# Designing an Antibody Fv Against an ACT Domain-Containing Protein

Our target is an ACT domain-containing protein from *Sphingomonas*, and the sequence here may be one domain of it.

Target sequence: MRVTVTGAASTSLLLRVVNLVALHELAFATLAAELADGGMVIRLDLADGAPPAEASLEKLRALVEVATVELTAQTGR

Starting antibody Fv, heavy and light variable domains: VH: QVQLQHSGGGLEQPGGSLRISCAASGFTVSSFLMSWVRQAPGKGLQWVSTIDPVGSVTHYADSVRGRFTVSRDTSKNMVYLQMNSLRVEDTALYYCVKLEDDDLFWGQGTLVTVSS VL: DIQMTQSPATLSVSPGETVTLSCRASQSVYSYLAWYRHKAGQAPMILVSGASTRASGAPARFSGSGYGTEFTLTITSLQSEDFAVYYCLQNLIRPRTFGQGTKVEVK

Co-folded model of the target and the binder:
């Protein structure tokens, strides 16, 4: 499962996301962030196979600089 | 130099509609979070709405959700607030605000008065 | 919504005095706290961001401190332009919310 966060083109957004992930112990295998035209994109590949709690996704969505938070399934190997 | 020029304020009746506008210069509105903040007479500041650089993503305070719509016109470098179903408690000085790296840049505001 | 509570509501002081204003958040906002001075007839002016970082253009007499739920703004040697209303703003979770304001007025 992958969580994709988009939002403001600033490292402030990255810090807000990382702090929230650390505080709520959202287990992830990888975290990647890219600055792109029109904003920042942050991708979290989750460590376990269970989807994250909807409350955790809503906390990410509530952050002031966050535009979208999407959960997508990853293809297994 | 960042400048935010307001227009469109005025007097309306309860239940009426009004659109207020903010013309930006010195920056491109589509590159920043843009917000509306208001201050009712004798009251403090209240955050009303935000439009993000992805223009389809908008946020509203509970007190205005469903009644107010924030939008922008990037070709004119304008931000708008469409206010429908106006109430007396919407009477306030409305500020357009540009957000950059947690800094807020404010215009001078435009007055909206809602009364019978 | 995060509720921001400022104290005192009104502070009557003389020019040249040092004052401390307080702001409390209903839940932790970490360091995502800003202070504004709002003079009648003017747009609010940012004084402090990130709880303790003095904003570019803000006079050196302003300093902020705090973390989590408790924050202060200190104004040393009050000037005539400092008789105004001061607001704290949490900038962590939307909707961004202001405190109700502290009015600093001349004694």
């Amino acid at each position: 499962m992958r969580v994709t966060v988009t939002g403001a083109a600033s490292t402030s957004l990255l810090l807000r996301v990382v702090n929230l992930v650390a505080l709520h112990e959202l287990a992830f295998a990888t975290l990647a962030a890219e600055l792109a035209d029109g904003g920042m994109v942050i991708r979290l590949d989750l460590a376990d196979g269970a989807p994250p709690a909807e409350a955790s996704l809503e906390k990410l969505r509530a952050l002031v600089e966050v535009a979208t938070v999407e959960l997508t399934a990853q293809t297994g190997r | 130099q960042v400048q935010l020029q307001h227009s469109g304020g005025g007097l309306e009746q309860p239940g009426g509609s009004l659109r207020i506008s903010c013309a930006a210069s010195g920056f491109t509105v589509s590159s920043f979070l843009m917000s509306w903040v208001r201050q009712a007479p004798g009251k403090g500041l209240q955050w009303v709405s935000t439009i993000d650089p992805v223009g389809s993503v908008t946020h509203y305070a509970d007190s205005v959700r469903g009644r107010f719509t924030v939008s922008r016109d990037t070709s004119k470098n304008m931000v708008y607030l469409q206010m429908n179903s106006l109430r007396v408690e919407d009477t306030a000085l409305y500020y357009c605000v540009k957000l950059e790296d947690d800094d807020l840049f404010w215009g001078q505001g435009t007055l909206v008065t809602v009364s019978s | 919504d995060i509720q921001m509570t400022q104290s005192p509501a009104t502070l009557s002081v003389s020019p040249g005095e040092t004052v401390t204003l307080s702001c409390r958040a209903s839940q932790s906002v970490y360091s995502y706290l800003a202070w504004y001075r709002h003079k009648a007839g003017q747009a609010p002016m940012i004084l402090v961001s990130g709880a303790s970082t003095r904003a570019s253009g803000a006079p050196a007499r302003f300093s902020g401190s705090g973390y989590g739920t408790e924050f202060t703004l200190t104004i040393t040697s009050l000037q005539s332009e400092d008789f105004a209303v001061y607001y704290c703003l949490q900038n962590l979770i939307r909707p961004r919310t202001f405190g109700q304001g502290t009015k600093v007025e001349v004694k």

Every structure and every binding outcome in this talk comes from computer prediction, not from measurement. H: marks the antibody's heavy chain and L: its light chain, each numbered sequentially; residues without a prefix belong to the target. The parent is the best design so far.

## Trial 1: D to Y at position H:101, Y to W at position L:32, L to F at position L:92, R to T at position L:94

We begin with four changes at once, one in CDR-H3, one in CDR-L1 and two in CDR-L3. Together they make a poorer predicted binder than the starting design, so the parent stays as it is.

Why? The contacts can't tell us. Neither the parent nor the variant has a modelled complex we can trust, so any story about these four side chains would be guesswork.

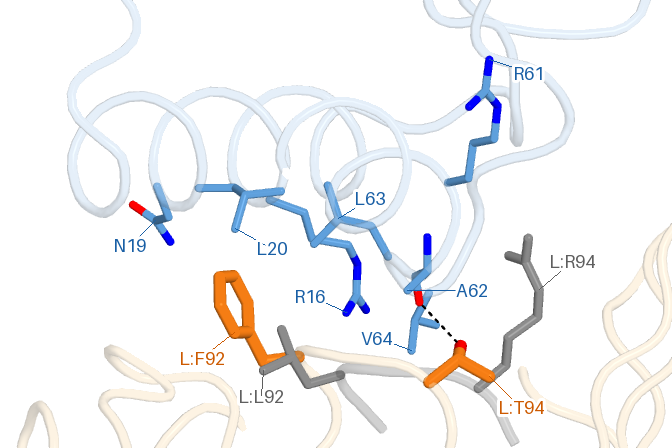
L to F at position L:92 and R to T at position L:94, with the old side chains in gray, the new ones in orange and target residues, including R16, A62 and V64, in blue. Here and below, any dashes link polar atoms that lie close in one sampled model; the discussion ignores those that don't recur across predictions.

## Trial 2: Y to K at position L:30, N to D at position L:91, R to M at position L:96

All three changes sit in the light chain, the first in CDR-L1 and the others in CDR-L3. The variant is a better predicted binder, and it becomes the parent.

Now there is a complex to look at, though we have no trusted earlier one to compare it with. L:D91 forms a salt bridge with R16, on a target helix, and its backbone also hydrogen-bonds to R16. L:K30 only grazes N19, and L:M96 makes no lasting contact. An acidic side chain facing an arginine is sensible chemistry and may contribute, but the three changes arrive together and can't be separated.

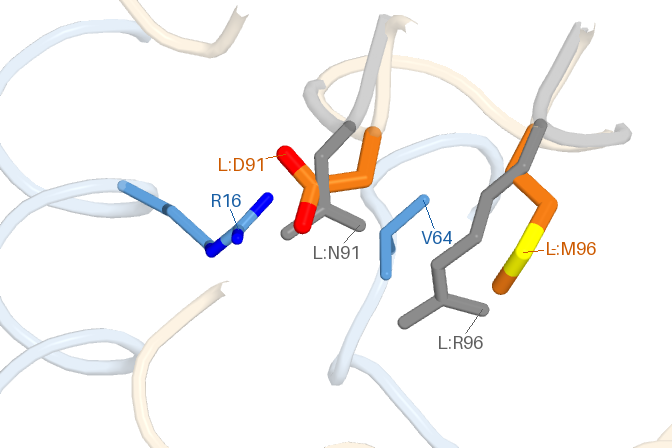
N to D at position L:91 and R to M at position L:96, shown with target residues R16 and V64.

## Trial 3: R to D at position L:94

Here is a single change, in CDR-L3. It is expected to reduce affinity by a large margin, and the parent is unchanged.

In the parent, L:R94 does a lot of work. Its backbone pairs with the backbone of A62, its side chain lies against A62 and V64, and that side chain also hydrogen-bonds to the backbone of L63 and V66. With aspartate, no reliable complex is predicted at all. A likely reason is that a long, positive side chain has been replaced by a short, negative one.

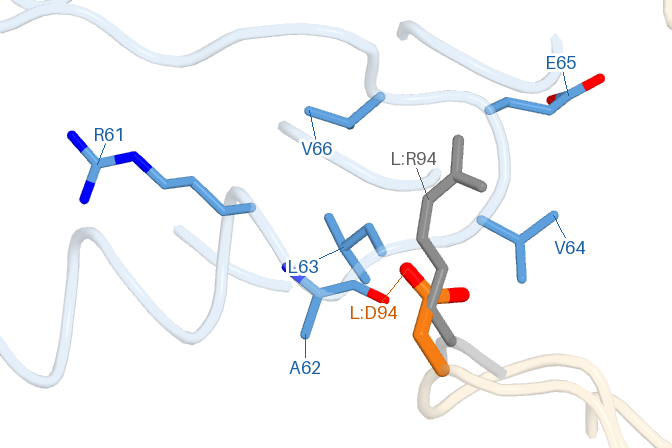
R to D at position L:94, laid onto the earlier design's pose, with target residues R61 through V66.

## Trial 4: D to G at position H:102

Again one change, this time in CDR-H3. The glycine version is expected to enhance affinity, and it is the new parent.

This one is instructive, because the parent's H:D102 has a salt bridge with R16, and glycine gives it up, merely brushing that residue. But H:D102 also sits near E65, another negative charge. Easing that repulsion may be what helps. The relief is only partial, since the neighboring H:D101 now lies close to E65 itself.

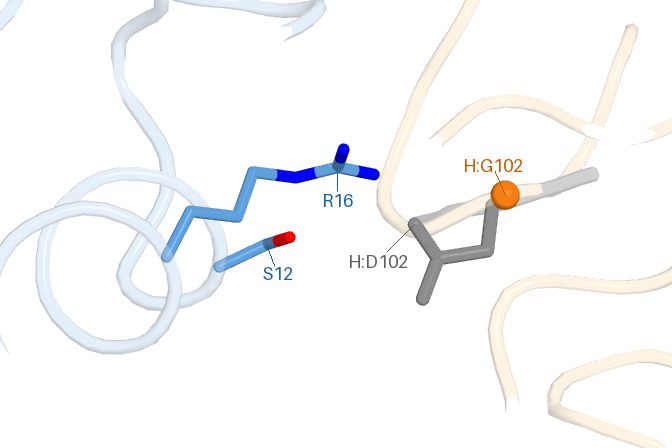
D to G at position H:102, shown with target residues S12 and R16.

## Trial 5: D to Y at position H:52, V to Y at position H:54, I to T at position L:93

Two tyrosines go into CDR-H2 and a threonine into CDR-L3. The combination is a poorer predicted binder, so we keep the parent.

On paper the tyrosines look busy. H:52 used to touch only A67; now it lies along E65, V66 and A67, and its side chain hydrogen-bonds to the backbone of V64. H:54 moves from A67 to T6 and V41. L:93 keeps slight contact with A62 and V64 but loses L63. Elsewhere, H:L33 trades E65 for A8, and H:P53 lets go of A8. The contacts don't explain the drop: more touching is not automatically better.

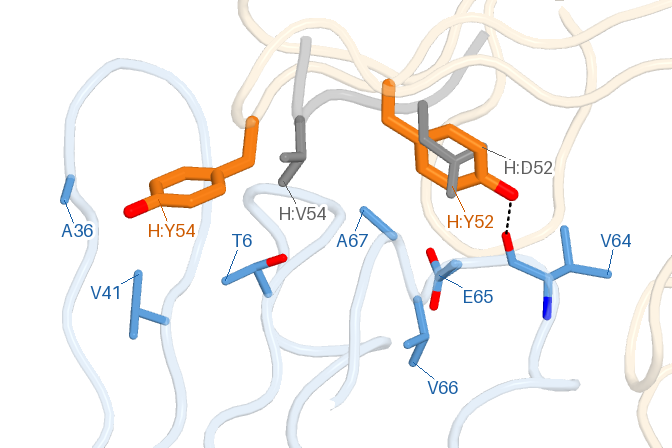
D to Y at position H:52 and V to Y at position H:54, with target residues including T6, V41, V64 and A67.

## Trial 6: S to D at position H:31, K to R at position L:30, D to L at position L:91, R to Y at position L:94

Four changes, spread over CDR-H1, CDR-L1 and CDR-L3. Predicted affinity falls, and the parent carries on.

H:S31 had a backbone-to-backbone hydrogen bond with A9, and the aspartate has no lasting contact. L:R30 settles against N19. L:L91 keeps the backbone hydrogen bond to R16 but loses the salt bridge. L:Y94 keeps its backbone pairing with A62 and rests on L63 and V64, without the arginine's side-chain hydrogen bonds. L:I93 gains contact with A62 and L63. The lost pairing at A9 is one candidate for the drop, but nothing here isolates it.

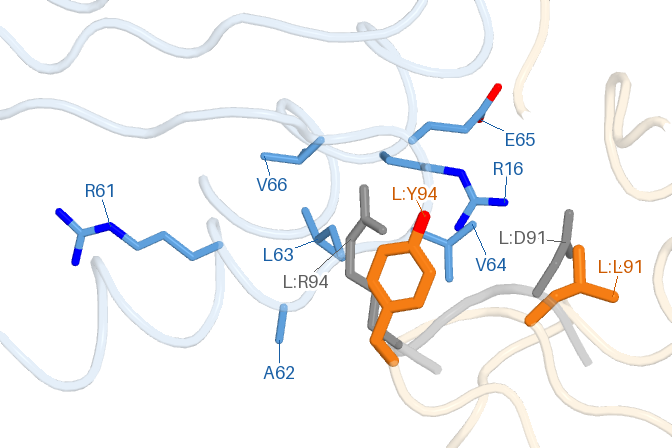
D to L at position L:91 and R to Y at position L:94, with target residues including R16, A62, L63 and V64.

## Trial 7: D to L at position H:101

One change, in CDR-H3. Leucine is expected to reduce affinity greatly; the parent holds its place.

The parent's H:D101 hydrogen-bonds to S10, in a target loop, and rests on S12, at the helix. It also sits uncomfortably near E65. Leucine removes that clash of charges, yet the prediction no longer gives a dependable complex. The probable reason is polarity: leucine's side chain cannot hydrogen-bond to a serine.

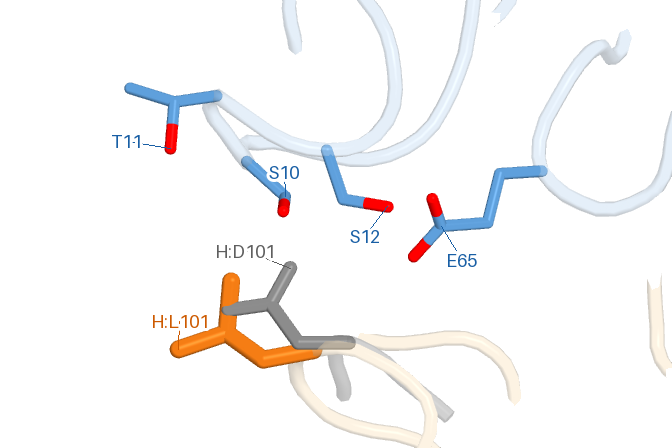
D to L at position H:101, shown with target residues S10, T11, S12 and E65.

## Trial 8: S to V at position H:31, P to L at position H:53, L to W at position L:92

Two heavy-chain changes, in CDR-H1 and CDR-H2, join one in CDR-L3. The result is a poorer predicted binder, and the parent remains.

The tryptophan at L:92 spreads over N19, L20 and L63 while keeping its backbone pairing with V64. The heavy chain fares less well. H:V31 loses the backbone pairing with A9, H:L53 touches A8 but no longer G7, and both H:D52 and H:V57 come away from A67. Those losses may outweigh what the large ring gains, though the trial can't assign blame to one change.

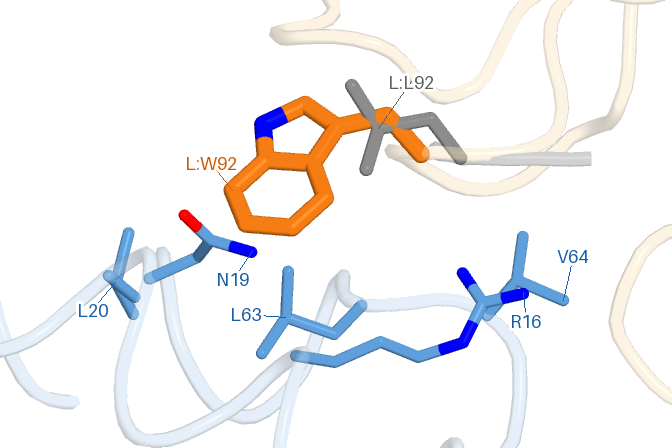
L to W at position L:92, with target residues R16, N19, L20, L63 and V64.

## Trial 9: F to H at position H:32, L to G at position H:33, G to S at position H:102, Y to P at position L:32

Now four changes across CDR-H1, CDR-H3 and CDR-L1. Predicted affinity drops sharply, and the parent is kept.

Before the changes, H:F32 brushes A9, H:L33 lies on E65, H:G102 brushes R16, and L:Y32 rests on R16. Afterward there is no trustworthy complex. Glycine strips away the leucine side chain and proline removes an aromatic ring, so lost contact surface is a fair guess, with no way to rank the four.

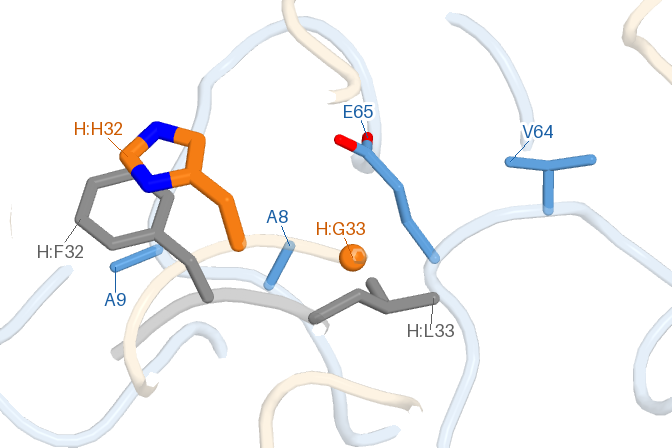
F to H at position H:32 and L to G at position H:33, with target residues A8, A9, V64 and E65.

## Trial 10: D to F at position H:52, L to D at position H:104, D to K at position L:91, R to T at position L:94

The changes fall in CDR-H2, CDR-H3 and CDR-L3. Predicted affinity is essentially unchanged, and the parent is not replaced.

H:F52 reaches G7, E65, V66 and A67, where the aspartate touched only A67. H:104 makes no lasting contact either way. L:K91 keeps the backbone hydrogen bond to R16 but gives up the salt bridge, and L:T94 keeps only the backbone pairing with A62. Perhaps the broader contact at H:52 offsets the light-chain losses; the trial doesn't prove it.

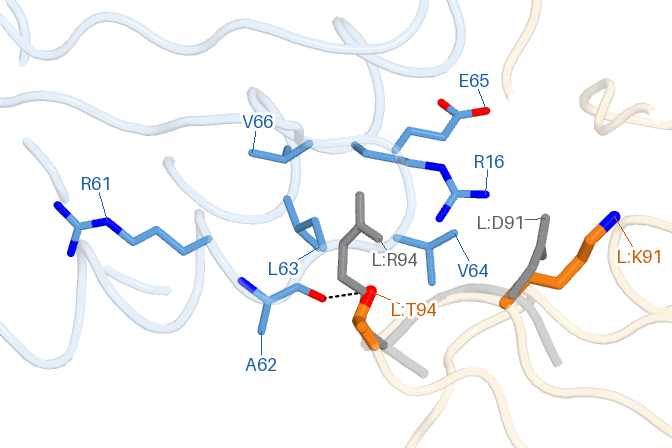
D to K at position L:91 and R to T at position L:94, with target residues including R16, A62 and V64.

## Trial 11: S to D at position H:31, Y to D at position L:32, L to I at position L:92

One change each in CDR-H1, CDR-L1 and CDR-L3. This is a much poorer predicted binder, and the parent stands.

The parent's contacts here are the backbone pairings of H:S31 with A9 and L:L92 with V64, plus the L:Y32 ring resting on R16. None can be traced in the variant, which has no dependable complex. Losing the aromatic ring is a plausible contributor, but it has company.

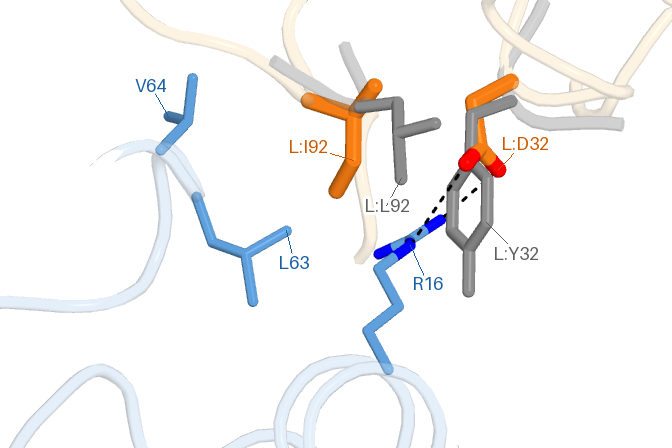
Y to D at position L:32 and L to I at position L:92, with target residues R16, L63 and V64.

## Trial 12: S to G at position H:30, F to R at position H:32, Y to D at position L:32

Two changes in CDR-H1 accompany one in CDR-L1. Affinity is expected to fall by a wide margin, so the parent goes forward unchanged.

H:S30 and H:F32 had only light contact, with G38 and A9. L:Y32 had the more substantial one, on R16. Again the modelled complex can't be trusted, and again loss of the tyrosine ring is a reasonable suspect rather than a demonstrated cause.

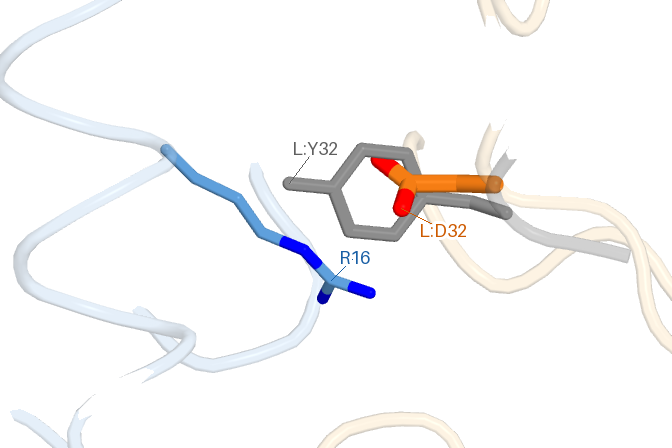
Y to D at position L:32, shown with target residue R16.

## Trial 13: F to W at position H:32, Y to N at position L:32, R to V at position L:94

Here CDR-H1, CDR-L1 and CDR-L3 each take one change. The variant is a far poorer predicted binder, and we return to the parent.

Asparagine replaces the ring over R16, and valine replaces the arginine whose side chain hydrogen-bonds to the backbone of L63 and V66. No reliable complex follows. Valine's side chain can't make those hydrogen bonds, which may matter, but the three effects are tangled.

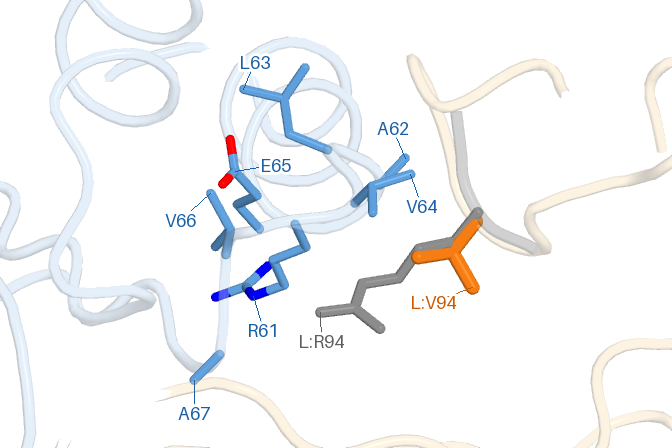
R to V at position L:94, with target residues R61 through A67.

## Trial 14: D to F at position H:52, V to I at position H:54, K to Y at position L:30, D to N at position L:91

Two changes in CDR-H2, one in CDR-L1 and one in CDR-L3. Together they are expected to enhance affinity by a large margin, and this design becomes the parent.

H:F52 covers G7, E65, V66 and A67. H:I54 leaves A67 for T6, G7 and G39. Nearby, H:L33 shifts from E65 to A8, H:P53 from A8 to G38, and H:V57 gains T68. On the light chain, L:Y30 lies on L23, while L:N91 keeps its backbone hydrogen bond to R16 without the salt bridge. Greater nonpolar contact from CDR-H2 is a plausible reason, but no variant separates the four changes.

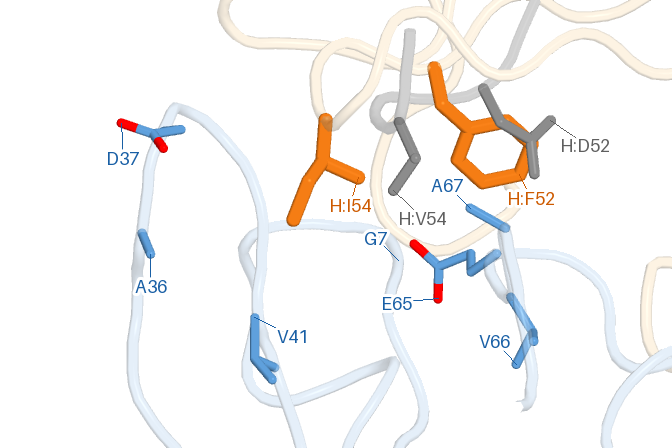
D to F at position H:52 and V to I at position H:54, with target residues including G7, V41, V66 and A67.

## Trial 15: E to D at position H:100, R to D at position L:94, M to R at position L:96

One change in CDR-H3 and two in CDR-L3. Predicted affinity falls heavily, and the parent is retained.

H:100 has no lasting contact before or after. L:D94 keeps the backbone pairing with A62 but loses the side-chain hydrogen bond to the backbone of R61. L:R96 still touches V64, as the methionine did. H:F52 also lets go of G7, and H:D101 of S12. The reversed charge at L:94 is a likely contributor, not an isolated one.

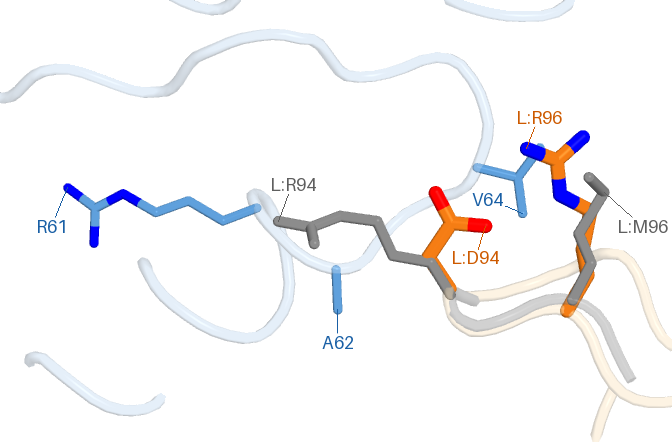
R to D at position L:94 and M to R at position L:96, with target residues R61, A62 and V64.

## Trial 16: M to R at position L:96

Last, a single change in CDR-L3. Arginine is expected to reduce affinity by a large margin, and the parent is not displaced.

Both side chains lie against V64, so that contact alone explains nothing. H:D101 moves away from S12 and from E65. One modest inference is that a charged side chain suits nonpolar V64 less well than methionine does.

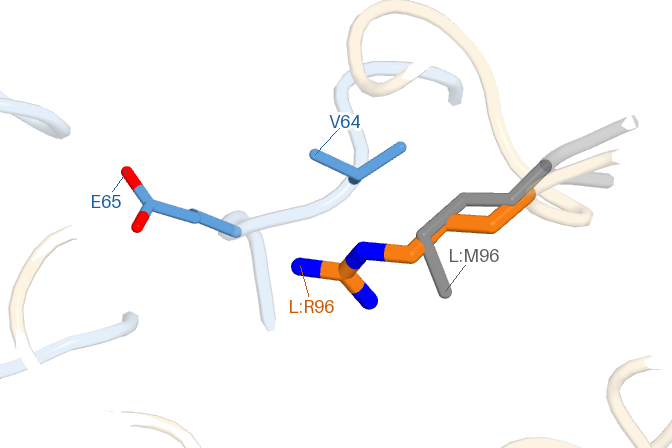
M to R at position L:96, shown with target residues V64 and E65.

## The final design

The best predicted binder overall is the design from trial 14, far ahead of the starting design in the predictions.

Final antibody Fv: VH: QVQLQHSGGGLEQPGGSLRISCAASGFTVSSFLMSWVRQAPGKGLQWVSTIFPIGSVTHYADSVRGRFTVSRDTSKNMVYLQMNSLRVEDTALYYCVKLEDGDLFWGQGTLVTVSS VL: DIQMTQSPATLSVSPGETVTLSCRASQSVYSYLAWYRHKAGQAPMILVSGASTRASGAPARFSGSGYGTEFTLTITSLQSEDFAVYYCLQNLIRPMTFGQGTKVEVK

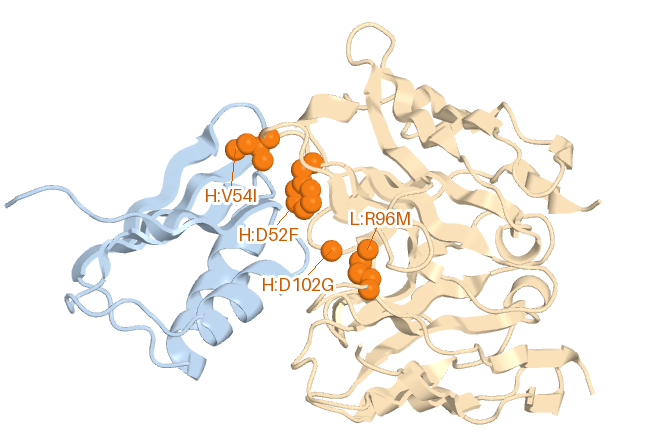
The whole final complex, with the target pale blue, the binder pale orange and the side chains that differ from the start as orange spheres.

## What this target wants from a binder

For CDR-H2, the predictions favor nonpolar side chains: phenylalanine at H:52 and isoleucine at H:54, across T6, G7, G39 and the E65 to A67 stretch. Keep some doubt, because phenylalanine at H:52 also appears in a trial with no predicted gain, and two tyrosines there accompany a loss.

In CDR-H3, keep aspartate at H:101 for S10; leucine alone is costly. At H:102, glycine is favored over aspartate, so avoid adding negative charge near E65 without need.

On the light chain, keep tyrosine at L:32 over R16. Every replacement tried there comes with a poorer prediction, though always alongside other changes. At L:91, the backbone hydrogen bond to R16 survives every side chain modelled there, and the best design does without the salt bridge. At L:94, favor arginine and avoid aspartate, which is harmful on its own; threonine is tolerated in one combination. At L:96, choose methionine against V64, not arginine.

The broad lesson is to match nonpolar surface with nonpolar side chains, place charge sparingly, and judge a contact by what the whole design is predicted to do.